Substitutions in a minibinder for phosphoribosyl-AMP cyclohydrolase

The target is phosphoribosyl-AMP cyclohydrolase: MAFDPATLRYDDRGLIPAIAQDHASGAVLMLAWMNAAAVAATLASGQVTYWSRSRQAFWVKGETSGHRQRLVEMRLDCDRDCLLLLVEQTGPACHTNRQSCFYTALRDGAEAEILAPLA

The starting binder is: SEAEYLLFALRFLKKVTGLNNIVSFGFIILNILKNWAKEGKDDKEFYNGYLDLEKAVKKAKKTGKVDLKKFRRTVSKLIKGFSKWAKANGQ

In silico complex, binder last:
């Protein structure tokens, strides 16, 4: 057996950050957190499952909204303490109905919205 | 393999103590298992373990209570049945 989720370098709360990236466009969609069980559930199902720090609960991305993230590939960073999730995103990734949660740019000393909500 | 990652997740579920996490992660596990349970319906040990977990998670959600000792036995039984079934079926 090649990979064991327990070998990732989780922080003091047992969490690892995960960056979701659209596998086709390359757009960075969001960052959320996983514990080892969320990593295992994601690899077992192909449906991205996160851990909510504020709610102290698992959540399957898009389970309610239908805006799911199907895992195409999971990548580790060089220190094994961050994940890149290449995903097929159904609909907007952000709860604001935008393609990405990174819709505000800092430009020329000001905030600028660079992504509009989808229709 | 997907089966090995599911076994990892089941071992975690066995150790979970919070009601909300038992219910939410229990349903996550059941959804992952659903297609395998269909394939393995003729394996009594595995399939009955799946059904018992389903009943336990639904009961916990409905009643707001869980008998942790009984729940852990239910999860342990499913781990055993699924592991044997998955190995026998090249999963």
């Amino acid at each position: 057996m090649a990979f064991d989720p327990a070998t990732l370098r989780y922080d003091d709360r047992g969490l690892i950050p995960a960056i979701a990236q659209d596998h086709a466009s390359g757009a960075v969609l969001m960052l959320a957190w996983m514990n080892a069980a969320a990593v295992a559930a994601t690899l077992a199902s192909g449906q991205v499952t996160y851990w909510s720090r504020s709610r102290q609960a698992f959540w399957v991305k898009g389970e309610t909204s239908g805006h799911r993230q199907r895992l195409v590939e999971m990548r580790l960073d060089c220190d094994r303490d961050c994940l890149l999730l290449l995903v097929e995103q159904t609909g907007p990734a952000c709860h604001t109905n935008r393609q990405s949660c990174f819709y505000t740019a800092l430009r020329d000393g000001a905030e600028a919205e660079i992504l509009a909500p989808l229709a | 393999s997907e089966a090995e990652y599911l076994l990892f997740a089941l071992r975690f579920l066995k150790k979970v103590t919070g009601l909300n996490n038992i219910v939410s992660f229990g349903f996550i596990i059941l959804n992952i298992l659903k297609n395998w349970a269909k394939e393995g319906k003729d394996d009594k040990e595995f399939y009955n373990g799946y059904l018992d977990l389903e009943k336990a998670v639904k009961k916990a959600k409905k009643t707001g209570k869980v008998d942790l000792k009984k729940f852990r036995r239910t999860v342990s039984k499913l781990i055993k049945g699924f592991s044997k079934w998955a190995k026998a079926n090249g999963q």

All structures and binding effects here are computed rather than measured, so they may be mistaken.

Would you expect F25M to help this binder engage the target? Phe25, in the binder's second helix, rests on target Ala37, Ala41 and Phe58. No, it should hinder engagement, so the starting design remains the reference, the best so far. The variant has no reliable pose, but flexible methionine may fit less snugly than the ring in this setting.

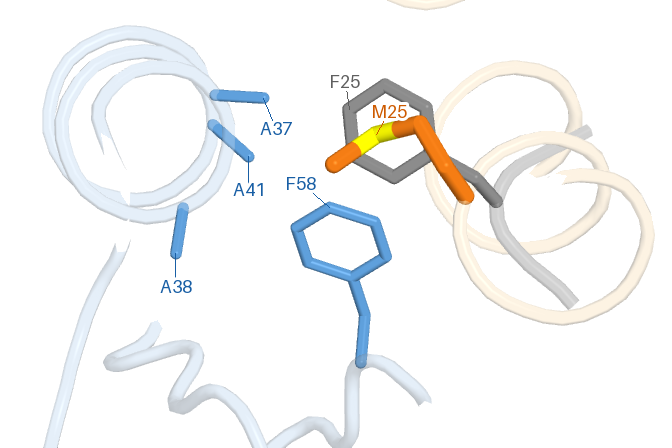
F25M is shown by target Ala37, Ala41 and Phe58, with the old side chain gray, the new orange and target residues blue. In every panel, a dashed line is a polar contact in that particular model; the text counts only contacts that most of the models share.

Would F12E strengthen the binder's grip? Phe12, in its first helix, touches target Ala37 and Phe58. Yes, predicted binding is much stronger, and this becomes the reference. Glu12 lies against target Ala36 and Ala37, while binder Asn21 gains contact with target Phe58. Glutamate's charge may suit the start of the target helix, where backbone NH groups tend to be exposed.

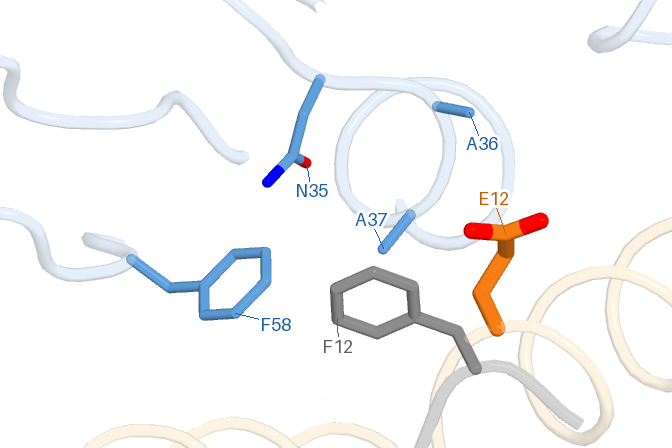
F12E is shown by target Ala36, Ala37 and Phe58.

Is E2L/Y5L good or bad for binding? In the binder's first helix, Glu2 grazes target Leu43 and Ala44, and Tyr5 covers those residues plus target Phe3 and Pro5. The prediction is very bad, and the reference stays. Leu2 meets target Ala44, but Leu5 keeps only Pro5 and Leu43, and binder Glu12 leaves target Ala36. Leucine probably cannot span the patch as tyrosine does, though either substitution could contribute.

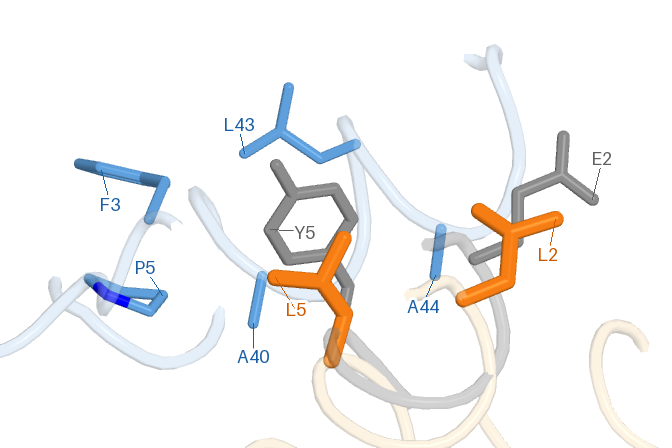
E2L/Y5L is shown by target Phe3, Pro5, Leu43 and Ala44.

Does A9W do anything to binding at all? Binder Ala9, in the first helix, sits against target Ala40. Yes, it greatly weakens predicted binding and is dropped. No dependable pose emerges. Where two alanines meet, there is probably no room for tryptophan.

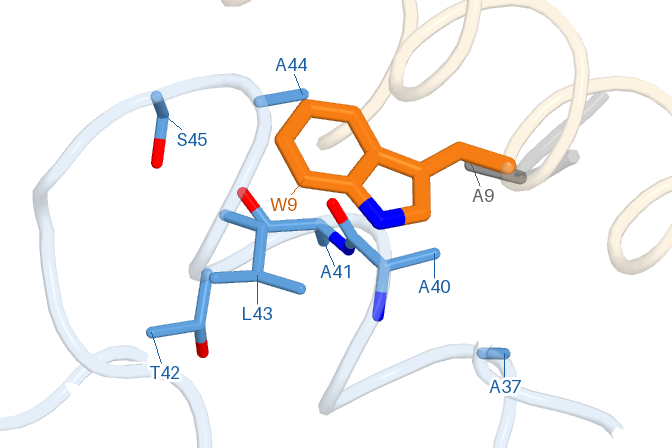
A9W is overlaid on the reference pose by target Ala40, Ala41 and Ala44.

How does F25M/F27T/R73K alter the interaction? Binder Phe25 touches target Ala37, Ala41 and Phe58, while binder Phe27 (second helix) and Arg73 (fourth) make no lasting target contact. The modelled interaction is diminished, and the reference stays. Met25 loses target Ala41, and Thr27 and Lys73 remain uninvolved. Binder Tyr5 reaches target Ala40, and binder Ser24 meets target Ala57 and hydrogen-bonds to the Phe58 backbone. However, binder Asn21 releases target Phe58 and the Gln56 backbone, so the losses may outweigh the gains.

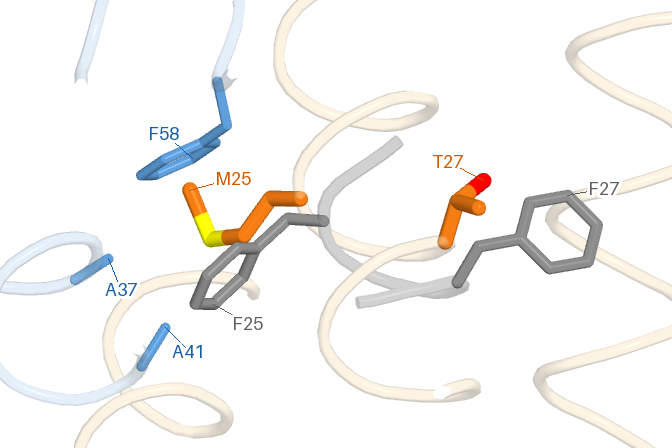
F25M/F27T is shown with target Ala37, Ala41 and Phe58.

Does E4Y/F8I lose or gain affinity? In the binder's first helix, Glu4 has no steady partner, and Phe8 covers target Pro5, Ala6, Ala36 and Ala40. It gains a great deal of predicted affinity and becomes the reference. Ile8 keeps target Pro5 and Ala40, while Tyr4 touches target Ala2. Binder Tyr4 and Tyr5 both hydrogen-bond to the target's Phe3 backbone, and binder Val16 reaches target Phe58. Holding the target's N-terminal loop may explain the gain, though the two substitutions are not separated here.

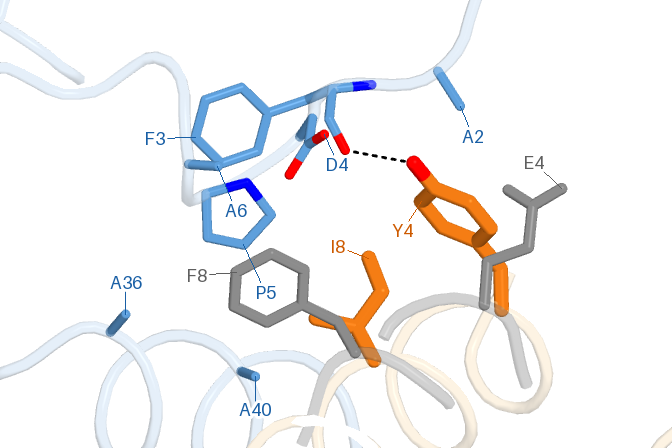
E4Y/F8I is shown by target Ala2, Phe3, Pro5 and Ala40.

Would you expect I8F/F25M/R73K to help engagement? Binder Ile8 touches target Pro5 and Ala40, binder Phe25 touches target Ala37, Ala41 and Phe58, and binder Arg73 has no steady partner. No, it should hinder engagement severely, and it is dropped. Phe8 adds target Ala6 and Ala36, Met25 loses target Ala41, and Lys73 stays uninvolved. Despite some gains elsewhere, binder Tyr4 loses its hydrogen bond, and binder Ala9 and Glu12 leave target Ala40 and Ala36, respectively. The first helix may be seated less well.

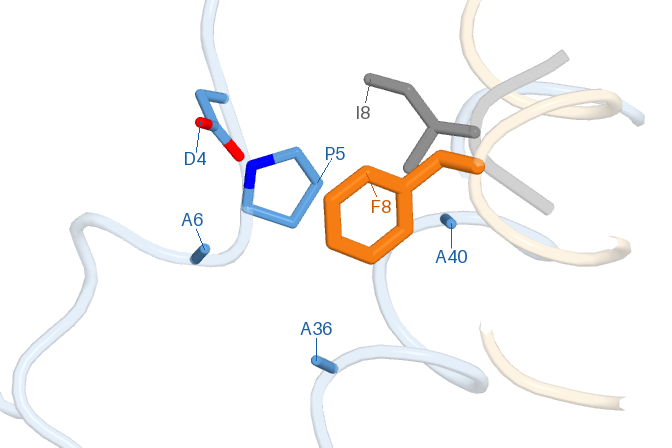
I8F is shown by target Pro5, Ala6, Ala36 and Ala40.

Would Y4I/Y5V/N21Q strengthen the grip? Both binder tyrosines bond to the target's Phe3 backbone and pack nearby. Binder Asn21, in the second helix, touches target Trp51 and Phe58 and bonds to the Gln56 backbone. No, the predicted grip is far weaker, and the reference stays. The variant cannot be placed reliably, but isoleucine and valine lack tyrosine's reach and hydroxyl, which may matter.

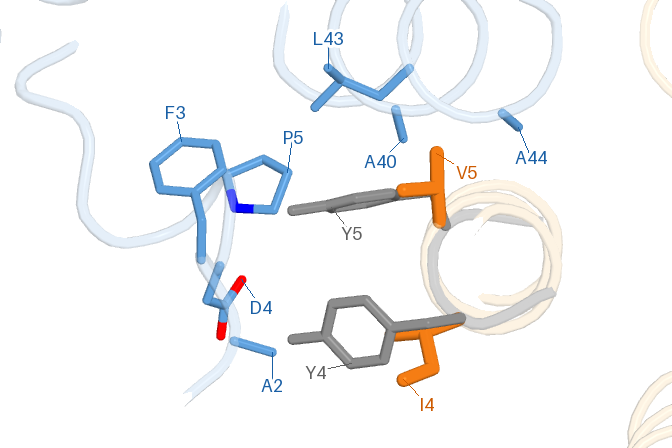
Y4I/Y5V is overlaid on the reference pose by target Ala2, Phe3, Pro5 and Leu43.

Is E12T/I32A good or bad for binding? Binder Glu12 meets target Ala36 and Ala37, and binder Ile32, in the second helix, covers target Ala41, Ala44 and Ser45. It is predicted to be very bad and is set aside. With no trustworthy pose, losing the charge and shrinking a hydrophobic contact are both plausible causes.

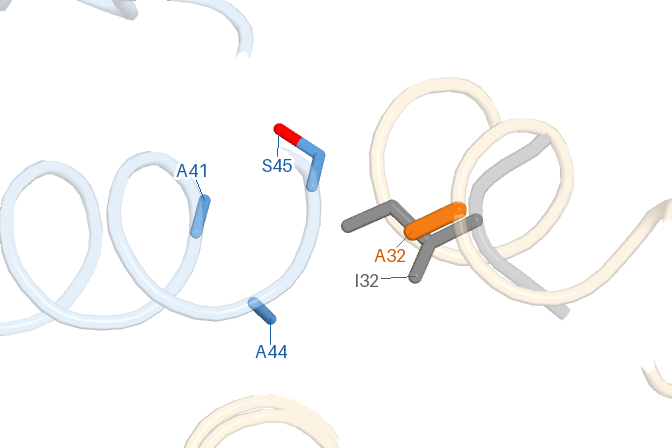
I32A is shown by target Ala41, Ala44 and Ser45.

Does Y4K/F25M affect binding at all? Binder Tyr4 touches target Ala2 and bonds to the Phe3 backbone, while binder Phe25 lies on target Ala37, Ala41 and Phe58. Yes, it sharply weakens modelled binding and is dropped. Both new residues keep the packing, but Lys4 lacks the hydrogen bond. Binder Ser24 engages target Phe58, while binder Asn21 loses its bond to target Gln56. The lost bonds may contribute to the decline.

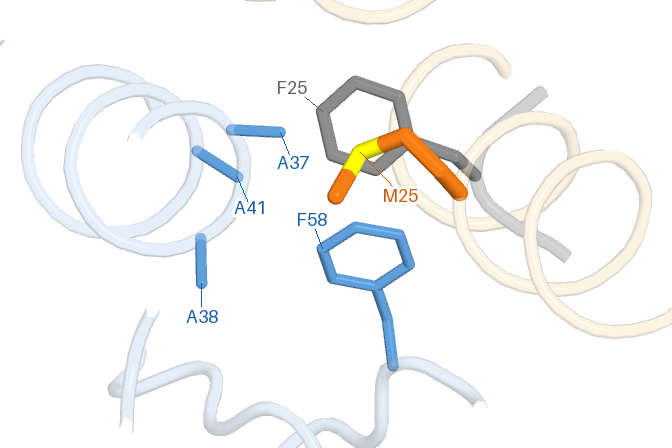
F25M is shown by target Ala37, Ala41 and Phe58.

How does Y5W/V16F change the interaction? Binder Tyr5 bonds to the target's Phe3 backbone and covers Phe3, Pro5, Leu43 and Ala44. Val16, in a binder loop, touches target Phe58. The computed interaction is greatly diminished, so the reference holds. Trp5 loses the bond and target Pro5. Phe16 adds target Ala37, but binder Asn21 lets go of target Gln56 and Phe58. The larger rings may disturb the fit.

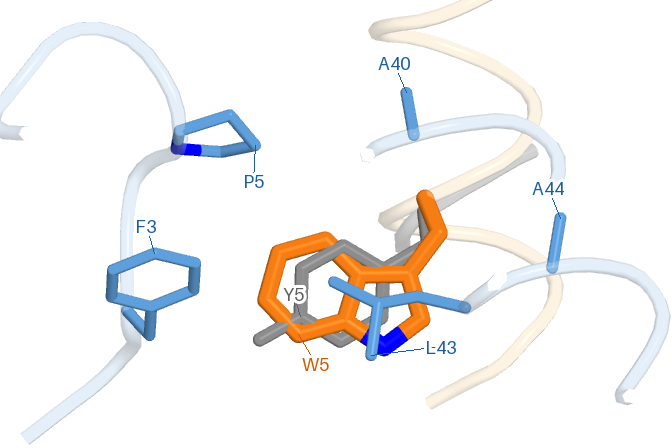
Y5W is shown by target Phe3, Pro5, Leu43 and Ala44.

Does Y4L/F25W/I32H lose or gain affinity? Binder Tyr4 holds target Ala2 and Phe3, binder Phe25 covers target Ala37, Ala41 and Phe58, and binder Ile32 meets target Ala41, Ala44 and Ser45. Predicted affinity falls steeply, and the variant is dropped. Its pose is uncertain, but a lost hydroxyl, extra bulk and a polar ring against alanines could each be costly.

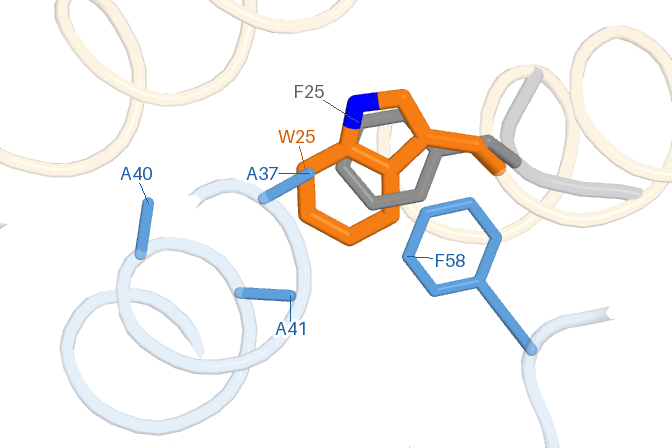
F25W is shown by target Ala37, Ala41 and Phe58.

Would you expect E2R/V16M to help? Binder Glu2 only brushes target Ala44, and binder Val16 touches target Phe58. Yes, it should help engagement, and it becomes the reference. Arg2 settles against target Ala44 and Met16 keeps Phe58, perhaps because long, flexible side chains reach these partners more easily. Binder Tyr4 and Asn21 lose their bonds to the target backbone, so the contacts explain the gain only partly.

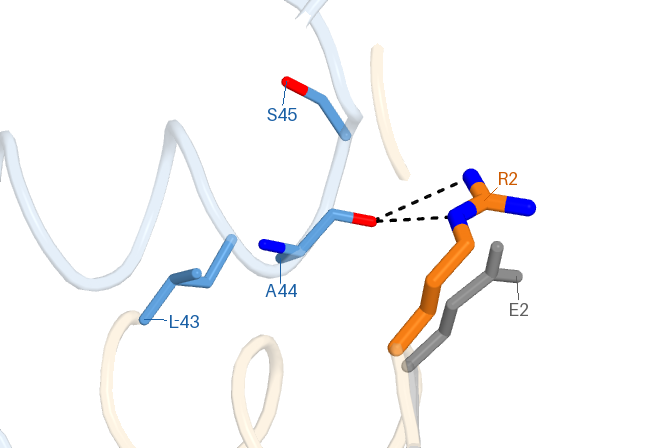
E2R is shown by target Leu43, Ala44 and Ser45.

Would I8W tighten the grip? Binder Ile8 rests on target Pro5 and Ala40. No, predicted binding stays roughly level, and the reference is unchanged. Trp8 adds target Ala6 and Ala36 and a hydrogen bond to target Asp4. This spot seems open enough to accept bulk without rewarding it.

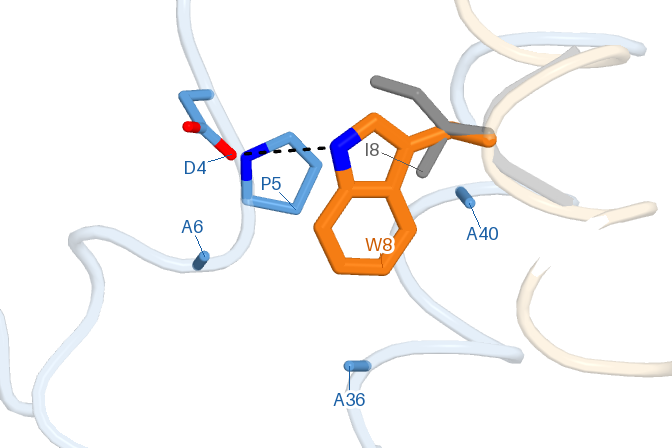
I8W is shown by target Asp4, Pro5, Ala6 and Ala40.

Is I8F/F25L good or bad for binding? Binder Ile8 meets target Pro5 and Ala40, and binder Phe25 meets target Ala37, Ala41 and Phe58. It is predicted to be neither, and the reference stays. Phe8 adds target Ala6 and Ala36, while Leu25 keeps only target Phe58. Binder Asn20 and Ser24 bond to the backbone of target Arg55 and Phe58, respectively, possibly offsetting the lost packing.

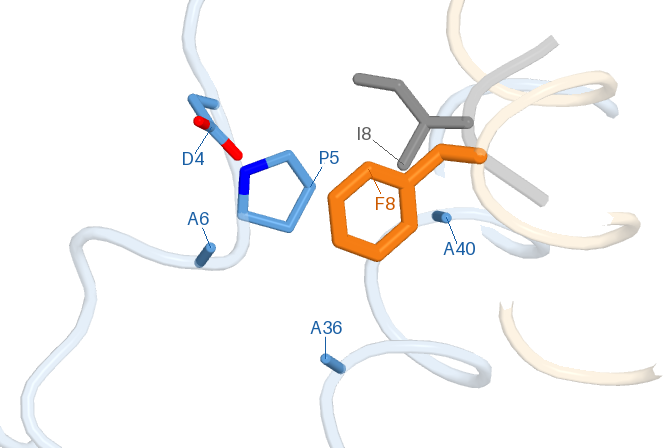
I8F is shown by target Pro5, Ala6, Ala36 and Ala40.

Does R2I/E12V do anything to binding? Binder Arg2 touches target Ala44, and binder Glu12 touches target Ala36 and Ala37. Yes, it is expected to weaken binding greatly and is dropped. Ile2 keeps its partner, but Val12 keeps only Ala37, and binder Ile8 and Ala9 both leave target Ala40. This fits a preference for glutamate at position 12 without isolating it.

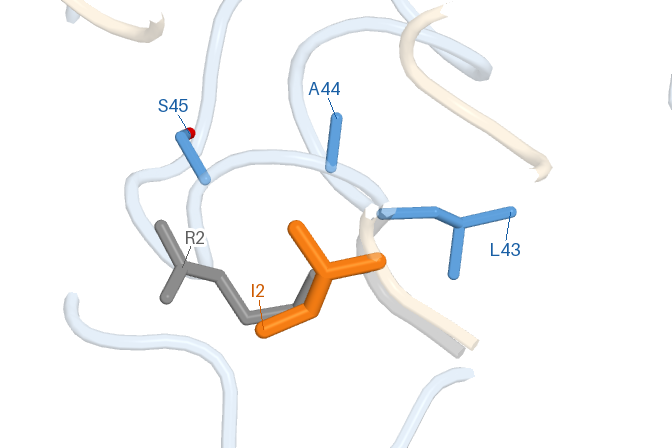
R2I is shown by target Leu43, Ala44 and Ser45.

How does I8F/N21E/F25M alter the interaction? Binder Ile8 touches target Pro5 and Ala40, binder Asn21 touches target Trp51 and Phe58, and binder Phe25 touches target Ala37, Ala41 and Phe58. The predicted interaction is enhanced, making this the reference. Phe8 adds target Ala6 and Ala36, and Met25 and Glu21 keep the earlier packing. The Glu21 backbone bonds to that of target Gln56, while binder Asn20 and Ser24 bond to the backbone of target Arg55 and Phe58. This row of bonds may explain why a design with Met25 fares better here than before.

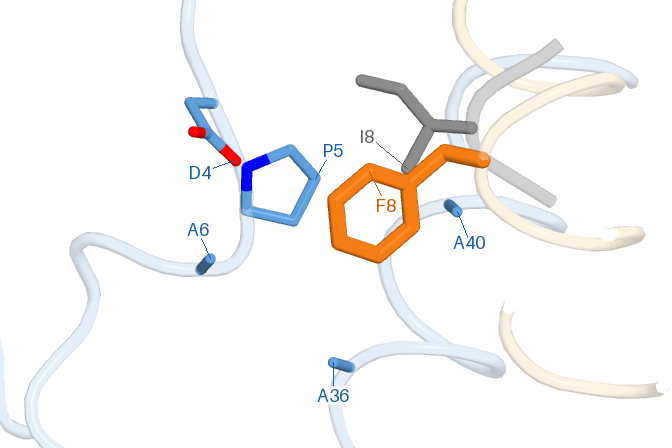
I8F is shown by target Pro5, Ala6, Ala36 and Ala40.

Does F8I lose or gain affinity relative to this reference? Binder Phe8 covers target Pro5, Ala6, Ala36 and Ala40. Neither gain nor loss is predicted, so Phe8 stays. Ile8 keeps target Pro5 and Ala40, binder Tyr4 regains target Ala2, and binder Tyr5 leaves target Ala40. Position 8 appears tolerant, suggesting that the preceding gain comes from N21E/F25M.

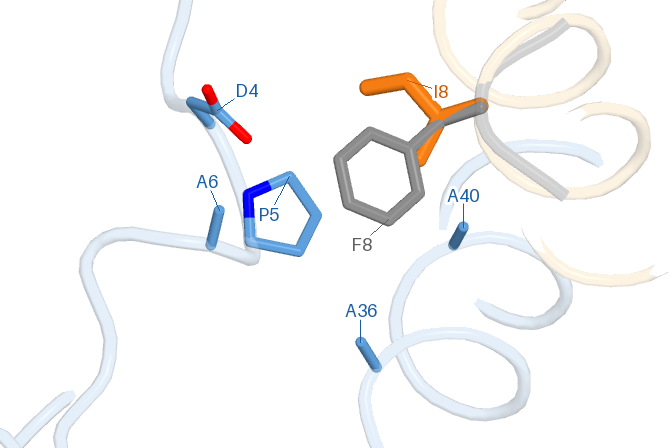
F8I is shown by target Pro5, Ala6, Ala36 and Ala40.

The best design overall carries E2R/E4Y/F12E/V16M/N21E/F25M and is predicted to bind far better than the start: SRAYYLLFALRELKKMTGLNEIVSMGFIILNILKNWAKEGKDDKEFYNGYLDLEKAVKKAKKTGKVDLKKFRRTVSKLIKGFSKWAKANGQ

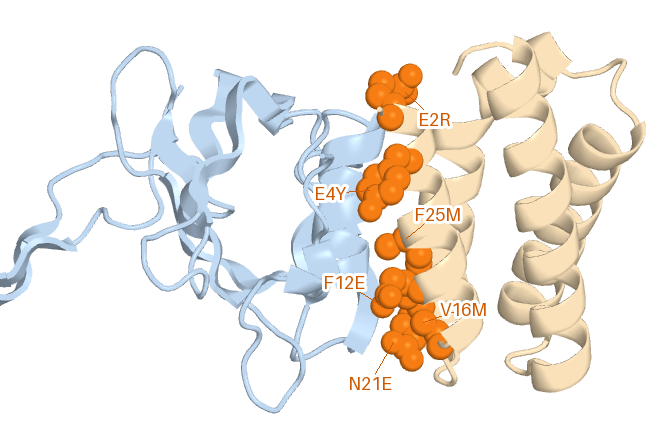
The final complex shows the target in pale blue and the binder in pale orange, with side chains that differ from the start as orange spheres.

The predictions favor a binder that fits closely over the target's alanine-rich helix and hydrogen-bonds to the backbone on either side. In the binder's first helix, Tyr5 supplies a ring for target Pro5, Leu43 and Ala44 and a bond to Phe3. Glutamate in place of phenylalanine at position 12, by target Ala37, is the clearest single gain. Binder Tyr4, Arg2 and Met16 are favored too, though each arrives as part of a pair. Position 9 should stay small, while position 8 accepts isoleucine, phenylalanine or tryptophan.

In the binder's second helix, the predictions favor polar Asn20, Glu21 and Ser24 along target Arg55 to Phe58, and a hydrophobic residue at position 25, with methionine favored only alongside Glu21. Binder Ile28 covers target Phe58 and Val60, and binder Ile32 covers target Ala41, Ala44 and Ser45. The predictions disfavor tryptophan at binder position 9 and every tested combination that replaces binder Tyr4, Tyr5, Glu12 or Ile32.